The starting design is an 84-residue minibinder that lays two helices against a helical surface of its target, outer dynein arm-docking complex subunit 4 from Sauria (possibly just one domain of that protein).

Target sequence: PGLGMAAVPVGTFPGFMTEGTLLYRRGEYGKALACFDNALKLRAEDKHCLVARSKCYLRLGDMENSLKDAEASLQNDKTFPKVNAHSFPFCLMGN

Starting binder sequence: MSKKKKLSKEEKLKKYEKKAGKLIQAFKTDAEISNKEIDEKAKEGGEDEESAEERKALLEDLDETKEDVKQAMERYKAKILKKQ

On binder helix 1, L23, A26 and F27 cover a largely hydrophobic patch that includes target V51, L58, M63, L67, A70 and L74. Binder K22 pairs with target E71, while binder D30 and E37 hydrogen-bond to target H48. On helix 2, D61 and D68 form salt bridges with target K55 and R59, respectively.

Nothing here was measured: all structures and binding effects are computational predictions. Each mutant is made from, and compared with, the best design so far, called the baseline. Mutations always refer to the binder.

## Mutant 1

What happens when K19N removes a charge from helix 1 and L58I reshapes a side chain on helix 2?

Result: Predicted affinity is essentially unchanged, and the starting design remains the baseline. Asparagine at 19 rests against target L67 as lysine does, and binder position 58 makes no lasting target contact in either form.

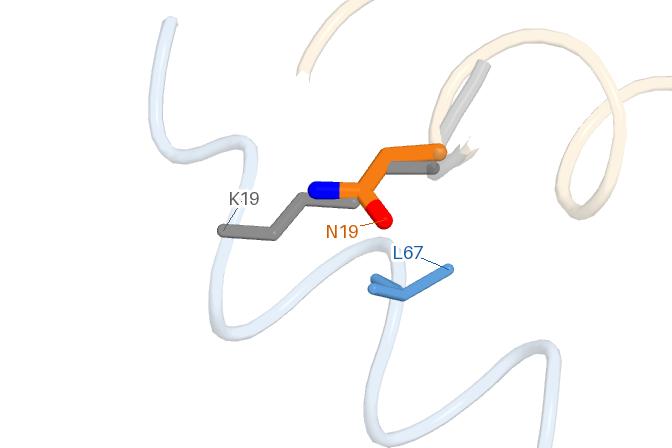
K19N beside target L67, with the old side chain in gray, the new one in orange and the target's residues in blue. In every panel, a dashed line is a polar contact in that particular model; the description keeps to bonds found in a majority of the models.

## Mutant 2

How does helix 2 respond to two more polar side chains, A57Q and T65D?

Result: The pair is predicted to improve binding and enters the baseline. D65 keeps threonine's contact with target K55 and adds a salt bridge to it, while binder D61 loses its own bridge to that lysine as the pose shifts. Q57 only grazes target R25. The new charge pair is a plausible cause, though neither mutation is tested alone.

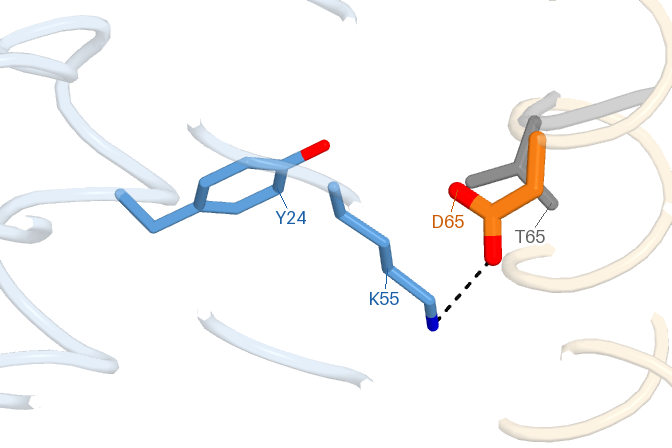
T65D near target Y24 and K55, with the old binder laid onto the new pose.

## Mutant 3

What comes of placing an aromatic ring on each helix, with Q25F and D65Y?

Result: Predicted affinity decreases sharply, so both are discarded. Binder Q25 touches target L74 and hydrogen-bonds to the backbone of target K82, whereas F25 merely brushes target N95. Y65 lies against target K55 and L58 but cannot form a salt bridge. The binder also shifts, taking its F27 off target L58. The rings apparently fail to replace the polar links they remove.

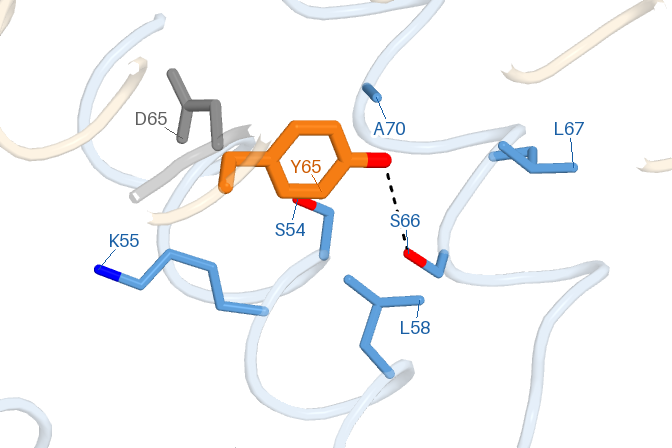
D65Y with target residues including S54, K55 and L58, the old binder overlaid on the new pose.

## Mutant 4

Does the binder gain or lose from F27T on helix 1, together with L59V and D68N on helix 2?

Result: The combination is computed to be unfavorable, and the baseline stands. F27 spans target V51, K55 and L58, but the smaller threonine hardly reaches V51, and the pose moves. N68 touches target L58 and R59 without the old salt bridge, while binder position 59 stays out of contact. Lost aromatic packing is a reasonable suspect.

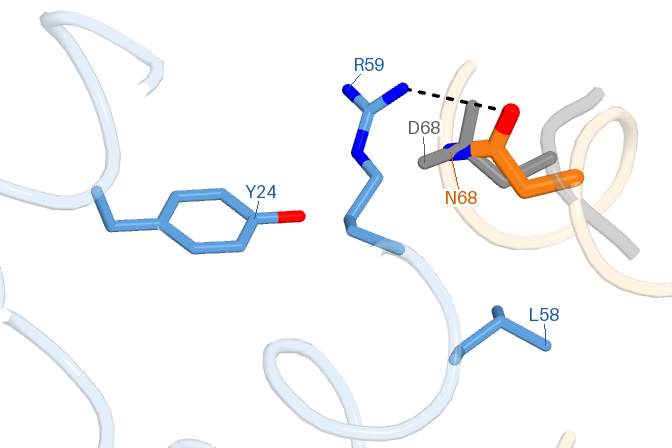
D68N alongside target Y24, L58 and R59.

## Mutant 5

What if two acids on helix 2 become amides, through E64Q and D68N?

Result: This is expected to help, and both mutations are carried forward. Position 64 has no stable target contact before or after, and N68 stays against target R59 while giving up the salt bridge. These contacts do not explain the gain. They do suggest that the bridge is dispensable, and that D68N is probably not what holds back mutant 4.

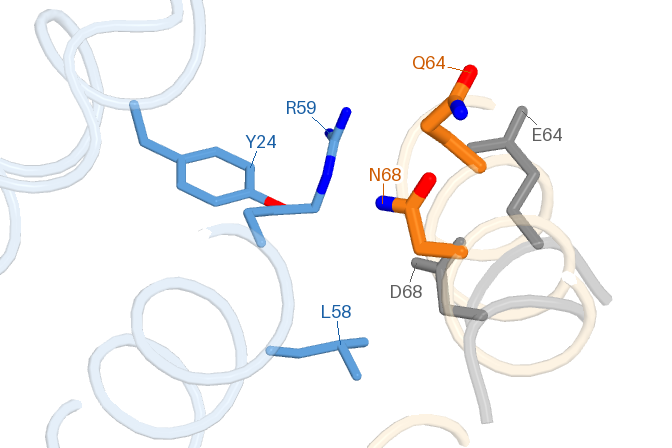
D68N and E64Q, shown with target Y24, L58 and R59.

## Mutant 6

How do three hydrophobic swaps fare: L23M and F27W on helix 1, and A72V on helix 2?

Result: They are predicted to impair binding severely, and none is kept. M23 adds target A70 to its neighbors, W27 hydrogen-bonds to target S54, and V72 settles against target L58. However, binder K22 loses target L67 and E71. The contacts alone do not account for so large a drop; perhaps the added bulk fits poorly. More contact need not mean a better design.

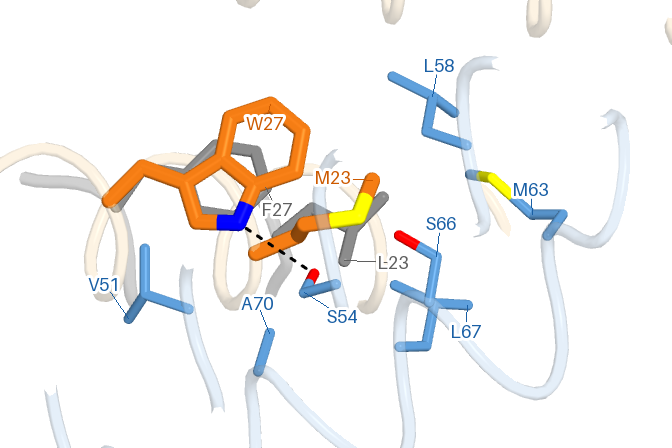
L23M and F27W among target V51, S54, L58, M63, S66, L67 and A70.

## Mutant 7

What is the effect of making two helix 1 positions polar, with L23H and F27D?

Result: The change is computed to be highly unfavorable and is dropped. In the baseline, L23 covers target M63, S66 and L67, and F27 covers target V51, K55 and L58. The mutant cannot be placed reliably, so its contacts are unknown. Burying polar groups, especially a charged aspartate, on this greasy surface would likely be costly.

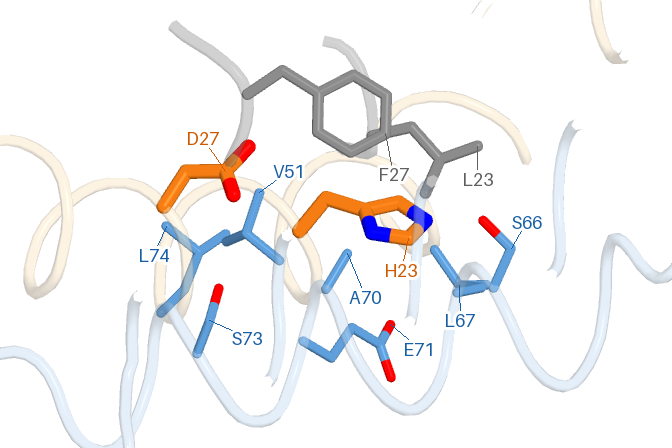
F27D and L23H laid onto the earlier design's pose, with target residues including V51, S66, L67 and A70.

## Mutant 8

Where do D30P, a proline in helix 1, and D61E, a longer acid in helix 2, take the design?

Result: Predicted affinity decreases greatly, leaving the baseline as it is. E61 preserves the salt bridge that D61 now makes with target R25. P30 touches target V51 and F80, but the pose shifts and target H48 loses its hydrogen bonds from both binder D30 and E37. Proline, lacking a backbone NH, may also distort the helix.

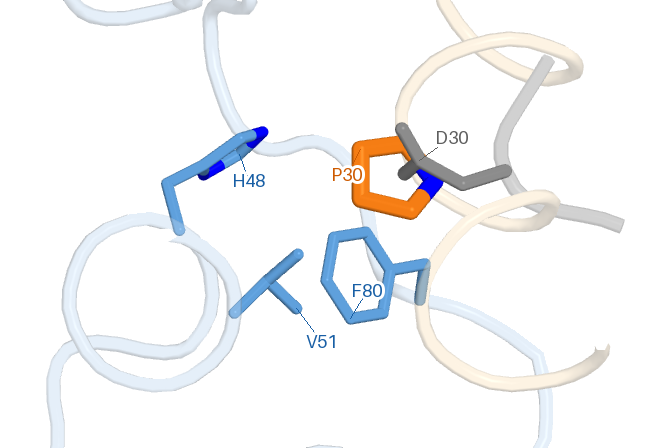
D30P near target H48, V51 and F80, with the old binder superposed on the new pose.

## Mutant 9

What about a tyrosine on each helix, D30Y and V69Y?

Result: These are expected to hurt considerably and are set aside. Y30 retains target V51 but loses aspartate's hydrogen bond to target H48, and the binder repositions. Y69, like valine, only skims target L58. Both replacements of D30 thus give up H48, hinting that this link matters, although each comes with a second mutation.

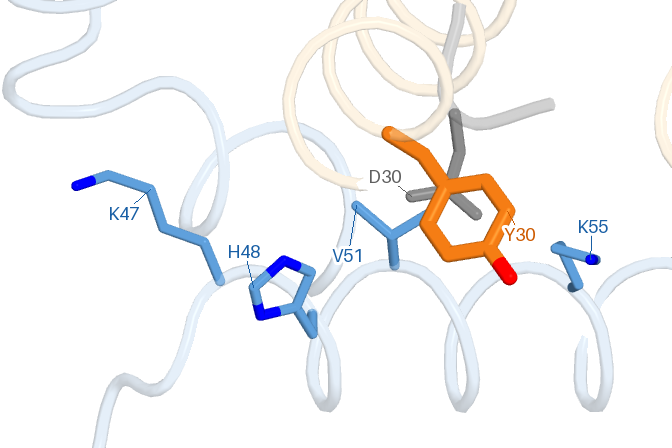
D30Y with target K47, H48, V51 and K55.

## Mutant 10

How does the design change when F27S shrinks a helix 1 side chain and D65E lengthens one on helix 2?

Result: The mutant is far inferior by the score, so the baseline holds. S27 makes only glancing contact with target V51 and K55, leaving the ring's patch largely uncovered. E65 still touches target K55, but without a salt bridge. Keeping a charge does not guarantee the geometry needed to pair it.

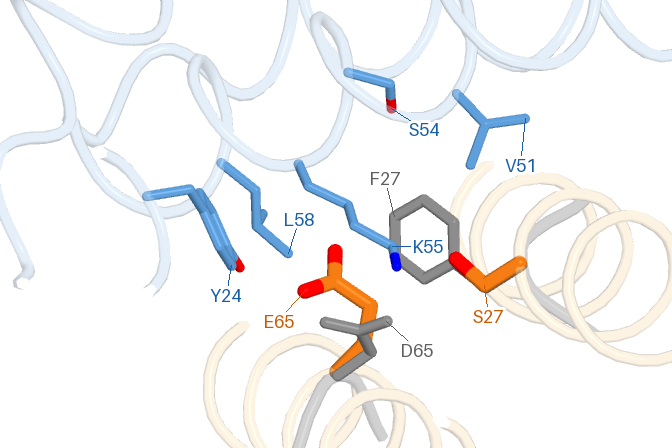
D65E and F27S with target Y24, V51, S54, K55 and L58.

## Mutant 11

What follows from two conservative helix 1 mutations, K19R and L23V?

Result: They are predicted to impair binding and are not retained. R19 stays on target L67 and gains a salt bridge to target E71, while binder K22 loses its own. V23 touches target L67 and A70 but no longer M63 or S66. Since the bridge simply changes hands, valine's shorter reach may be the greater cost.

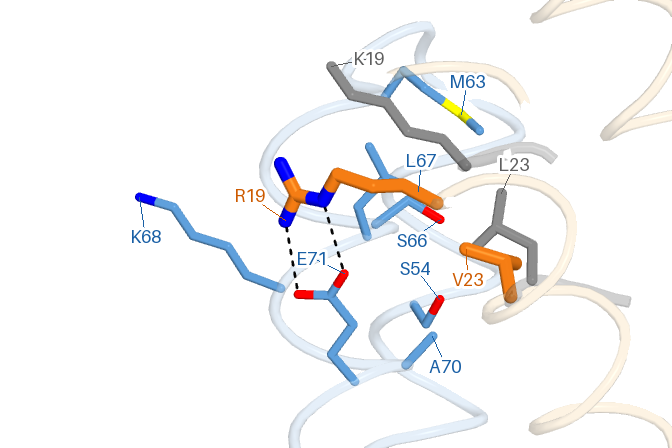
L23V and K19R with target residues including M63, S66, L67, A70 and E71.

## Mutant 12

Do K19S on helix 1 and D65P on helix 2 help or hurt?

Result: Together they are expected to hurt badly, and the baseline is unchanged. S19 maintains contact with target L67, but P65 abandons target K55, salt bridge included. In the altered pose, binder L23 leaves target M63 and binder N68 leaves target R59. A missing charge pair and a proline-strained helix could both contribute.

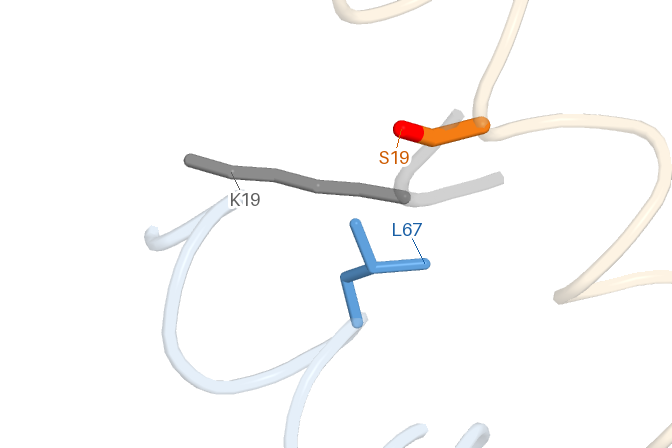
K19S next to target L67, with the old binder laid onto the new pose.

## Mutant 13

How do the neighboring helix 1 mutations K22R and L23N play out?

Result: Predicted affinity decreases, and neither is adopted. R22 preserves the salt bridge to target E71 but lets go of target L67. N23 hydrogen-bonds to target S66 and touches L67 and A70, yet loses leucine's contact with target M63. A hydrogen bond seems a poor exchange for hydrophobic coverage here.

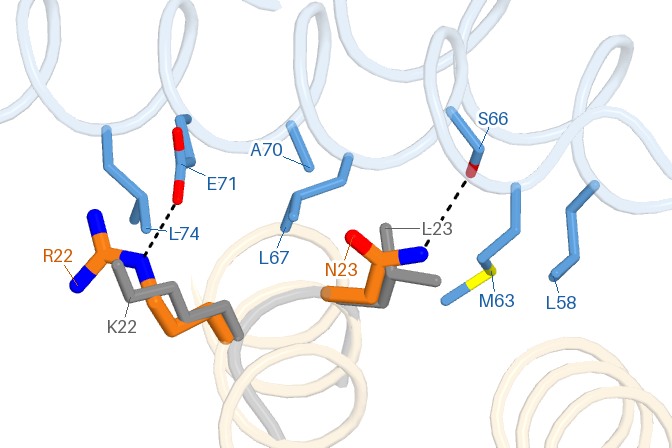
L23N and K22R with target residues including M63, S66, L67, A70 and E71.

## Mutant 14

What do A26K and E32H, which make helix 1 more positive, do to the design?

Result: The pair is computed to be unfavorable and is left behind. K26 adds target E71 to alanine's contacts with A70 and L74, while H32 loses glutamate's contact with target F88. The pose shifts, breaking the links from binder K22 to target E71, binder F27 to target V51, and the hydrogen bond from binder D30 to target H48. Alanine's small size may let the helix sit closer.

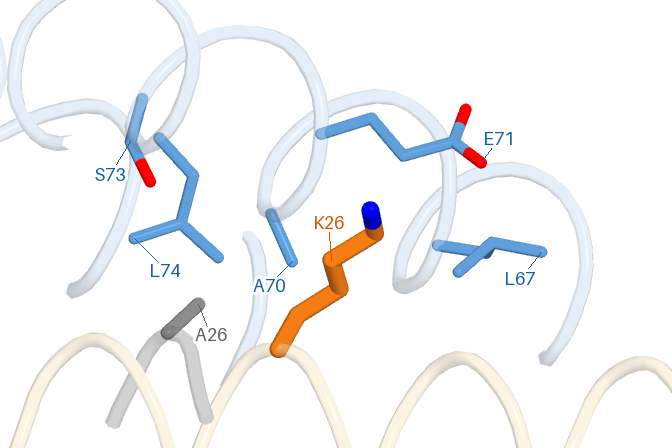
A26K among target L67, A70, E71, S73 and L74.

## Mutant 15

What happens with three beta-branched side chains: K22T and L23I on helix 1, and L58I on helix 2?

Result: Predicted affinity increases, making this the new baseline. I23 keeps target M63, S66 and L67 and adds A70. T22 stays against target L67 but gives up the E71 salt bridge, and binder I58 remains off the interface. A snugger fit at 23 is plausible but not isolated. Methionine reaches the same residues in mutant 6, so shape or the accompanying mutations presumably matter.

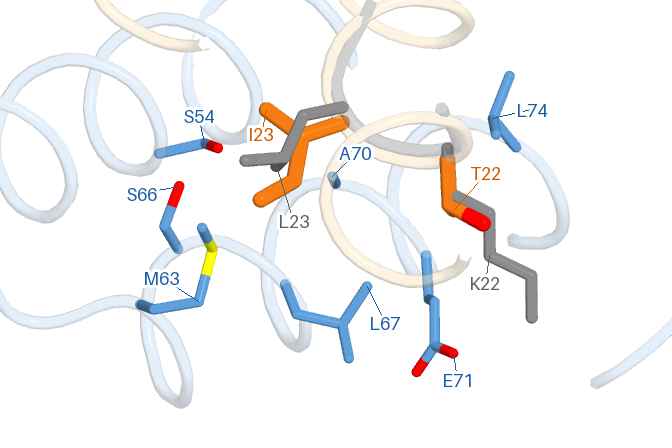
L23I and K22T with target residues including M63, S66, L67, A70 and E71.

## Mutant 16

How does the binder respond to Y16I, Q25F and I33H, spread along helix 1?

Result: This mutant is inferior by the score and is not carried forward. I16 scarcely reaches target M63, on which tyrosine rests. F25 keeps target L74 and adds F80, while position 33 trades target H48 for K47. As the pose shifts, binder Y76 gains contacts with target G61 and M63, but binder E37 loses its hydrogen bond to target H48. The losses around H48 may outweigh these gains.

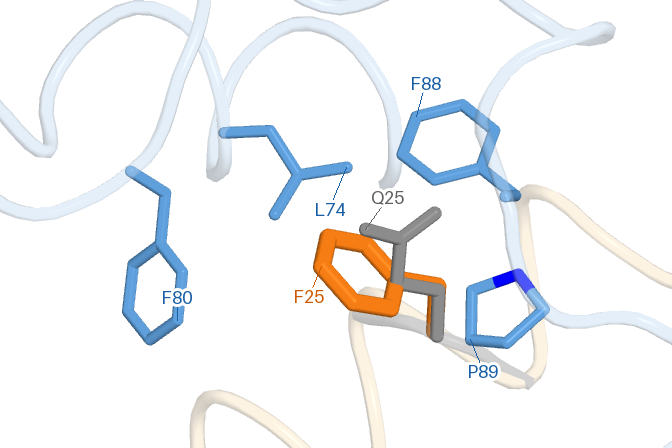
Q25F near target L74, F80, F88 and P89, with the old binder overlaid on the new pose.

## What the predictions favor

The best design overall is mutant 15, which carries K22T, L23I, A57Q, L58I, E64Q, T65D and D68N. It is far superior to the start by the score, and its interface is modelled with confidence.

Final binder sequence: MSKKKKLSKEEKLKKYEKKAGTIIQAFKTDAEISNKEIDEKAKEGGEDEESAEERKQILEDLDQDKENVKQAMERYKAKILKKQ

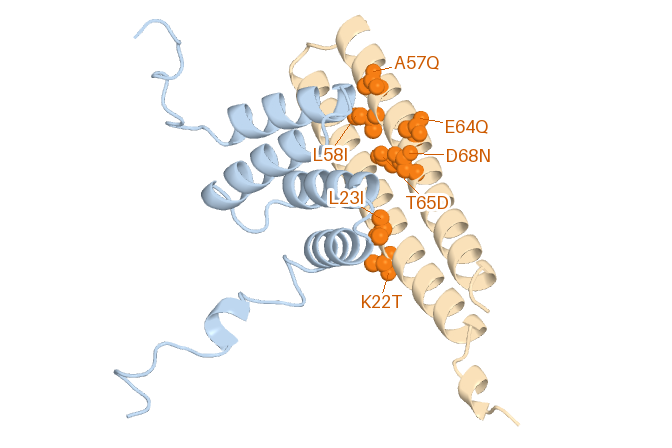
The whole final complex, with the target in pale blue, the binder in pale orange and side chains that differ from the start as orange spheres.

Because every mutant combines mutations, the preferences of single positions are inferences. On helix 1, the predictions favor a closely fitted hydrophobic center: isoleucine or leucine at 23 over target M63, S66 and L67, a small alanine at 26 against target A70 and L74, and phenylalanine at 27 across target V51, S54, K55 and L58.

Around that center, they favor well-placed polar partners. Binder D30 and E37 hydrogen-bond to target H48, binder D65 pairs with target K55, and binder D61 pairs with target R25. Neutral side chains suffice at binder 22 and 68, whose original salt bridges appear expendable.

The predictions weigh against shortening 23 or 27 or making them polar, adding bulk at 26 or 27, replacing the aspartates at 30 and 65, and putting proline into either interface helix.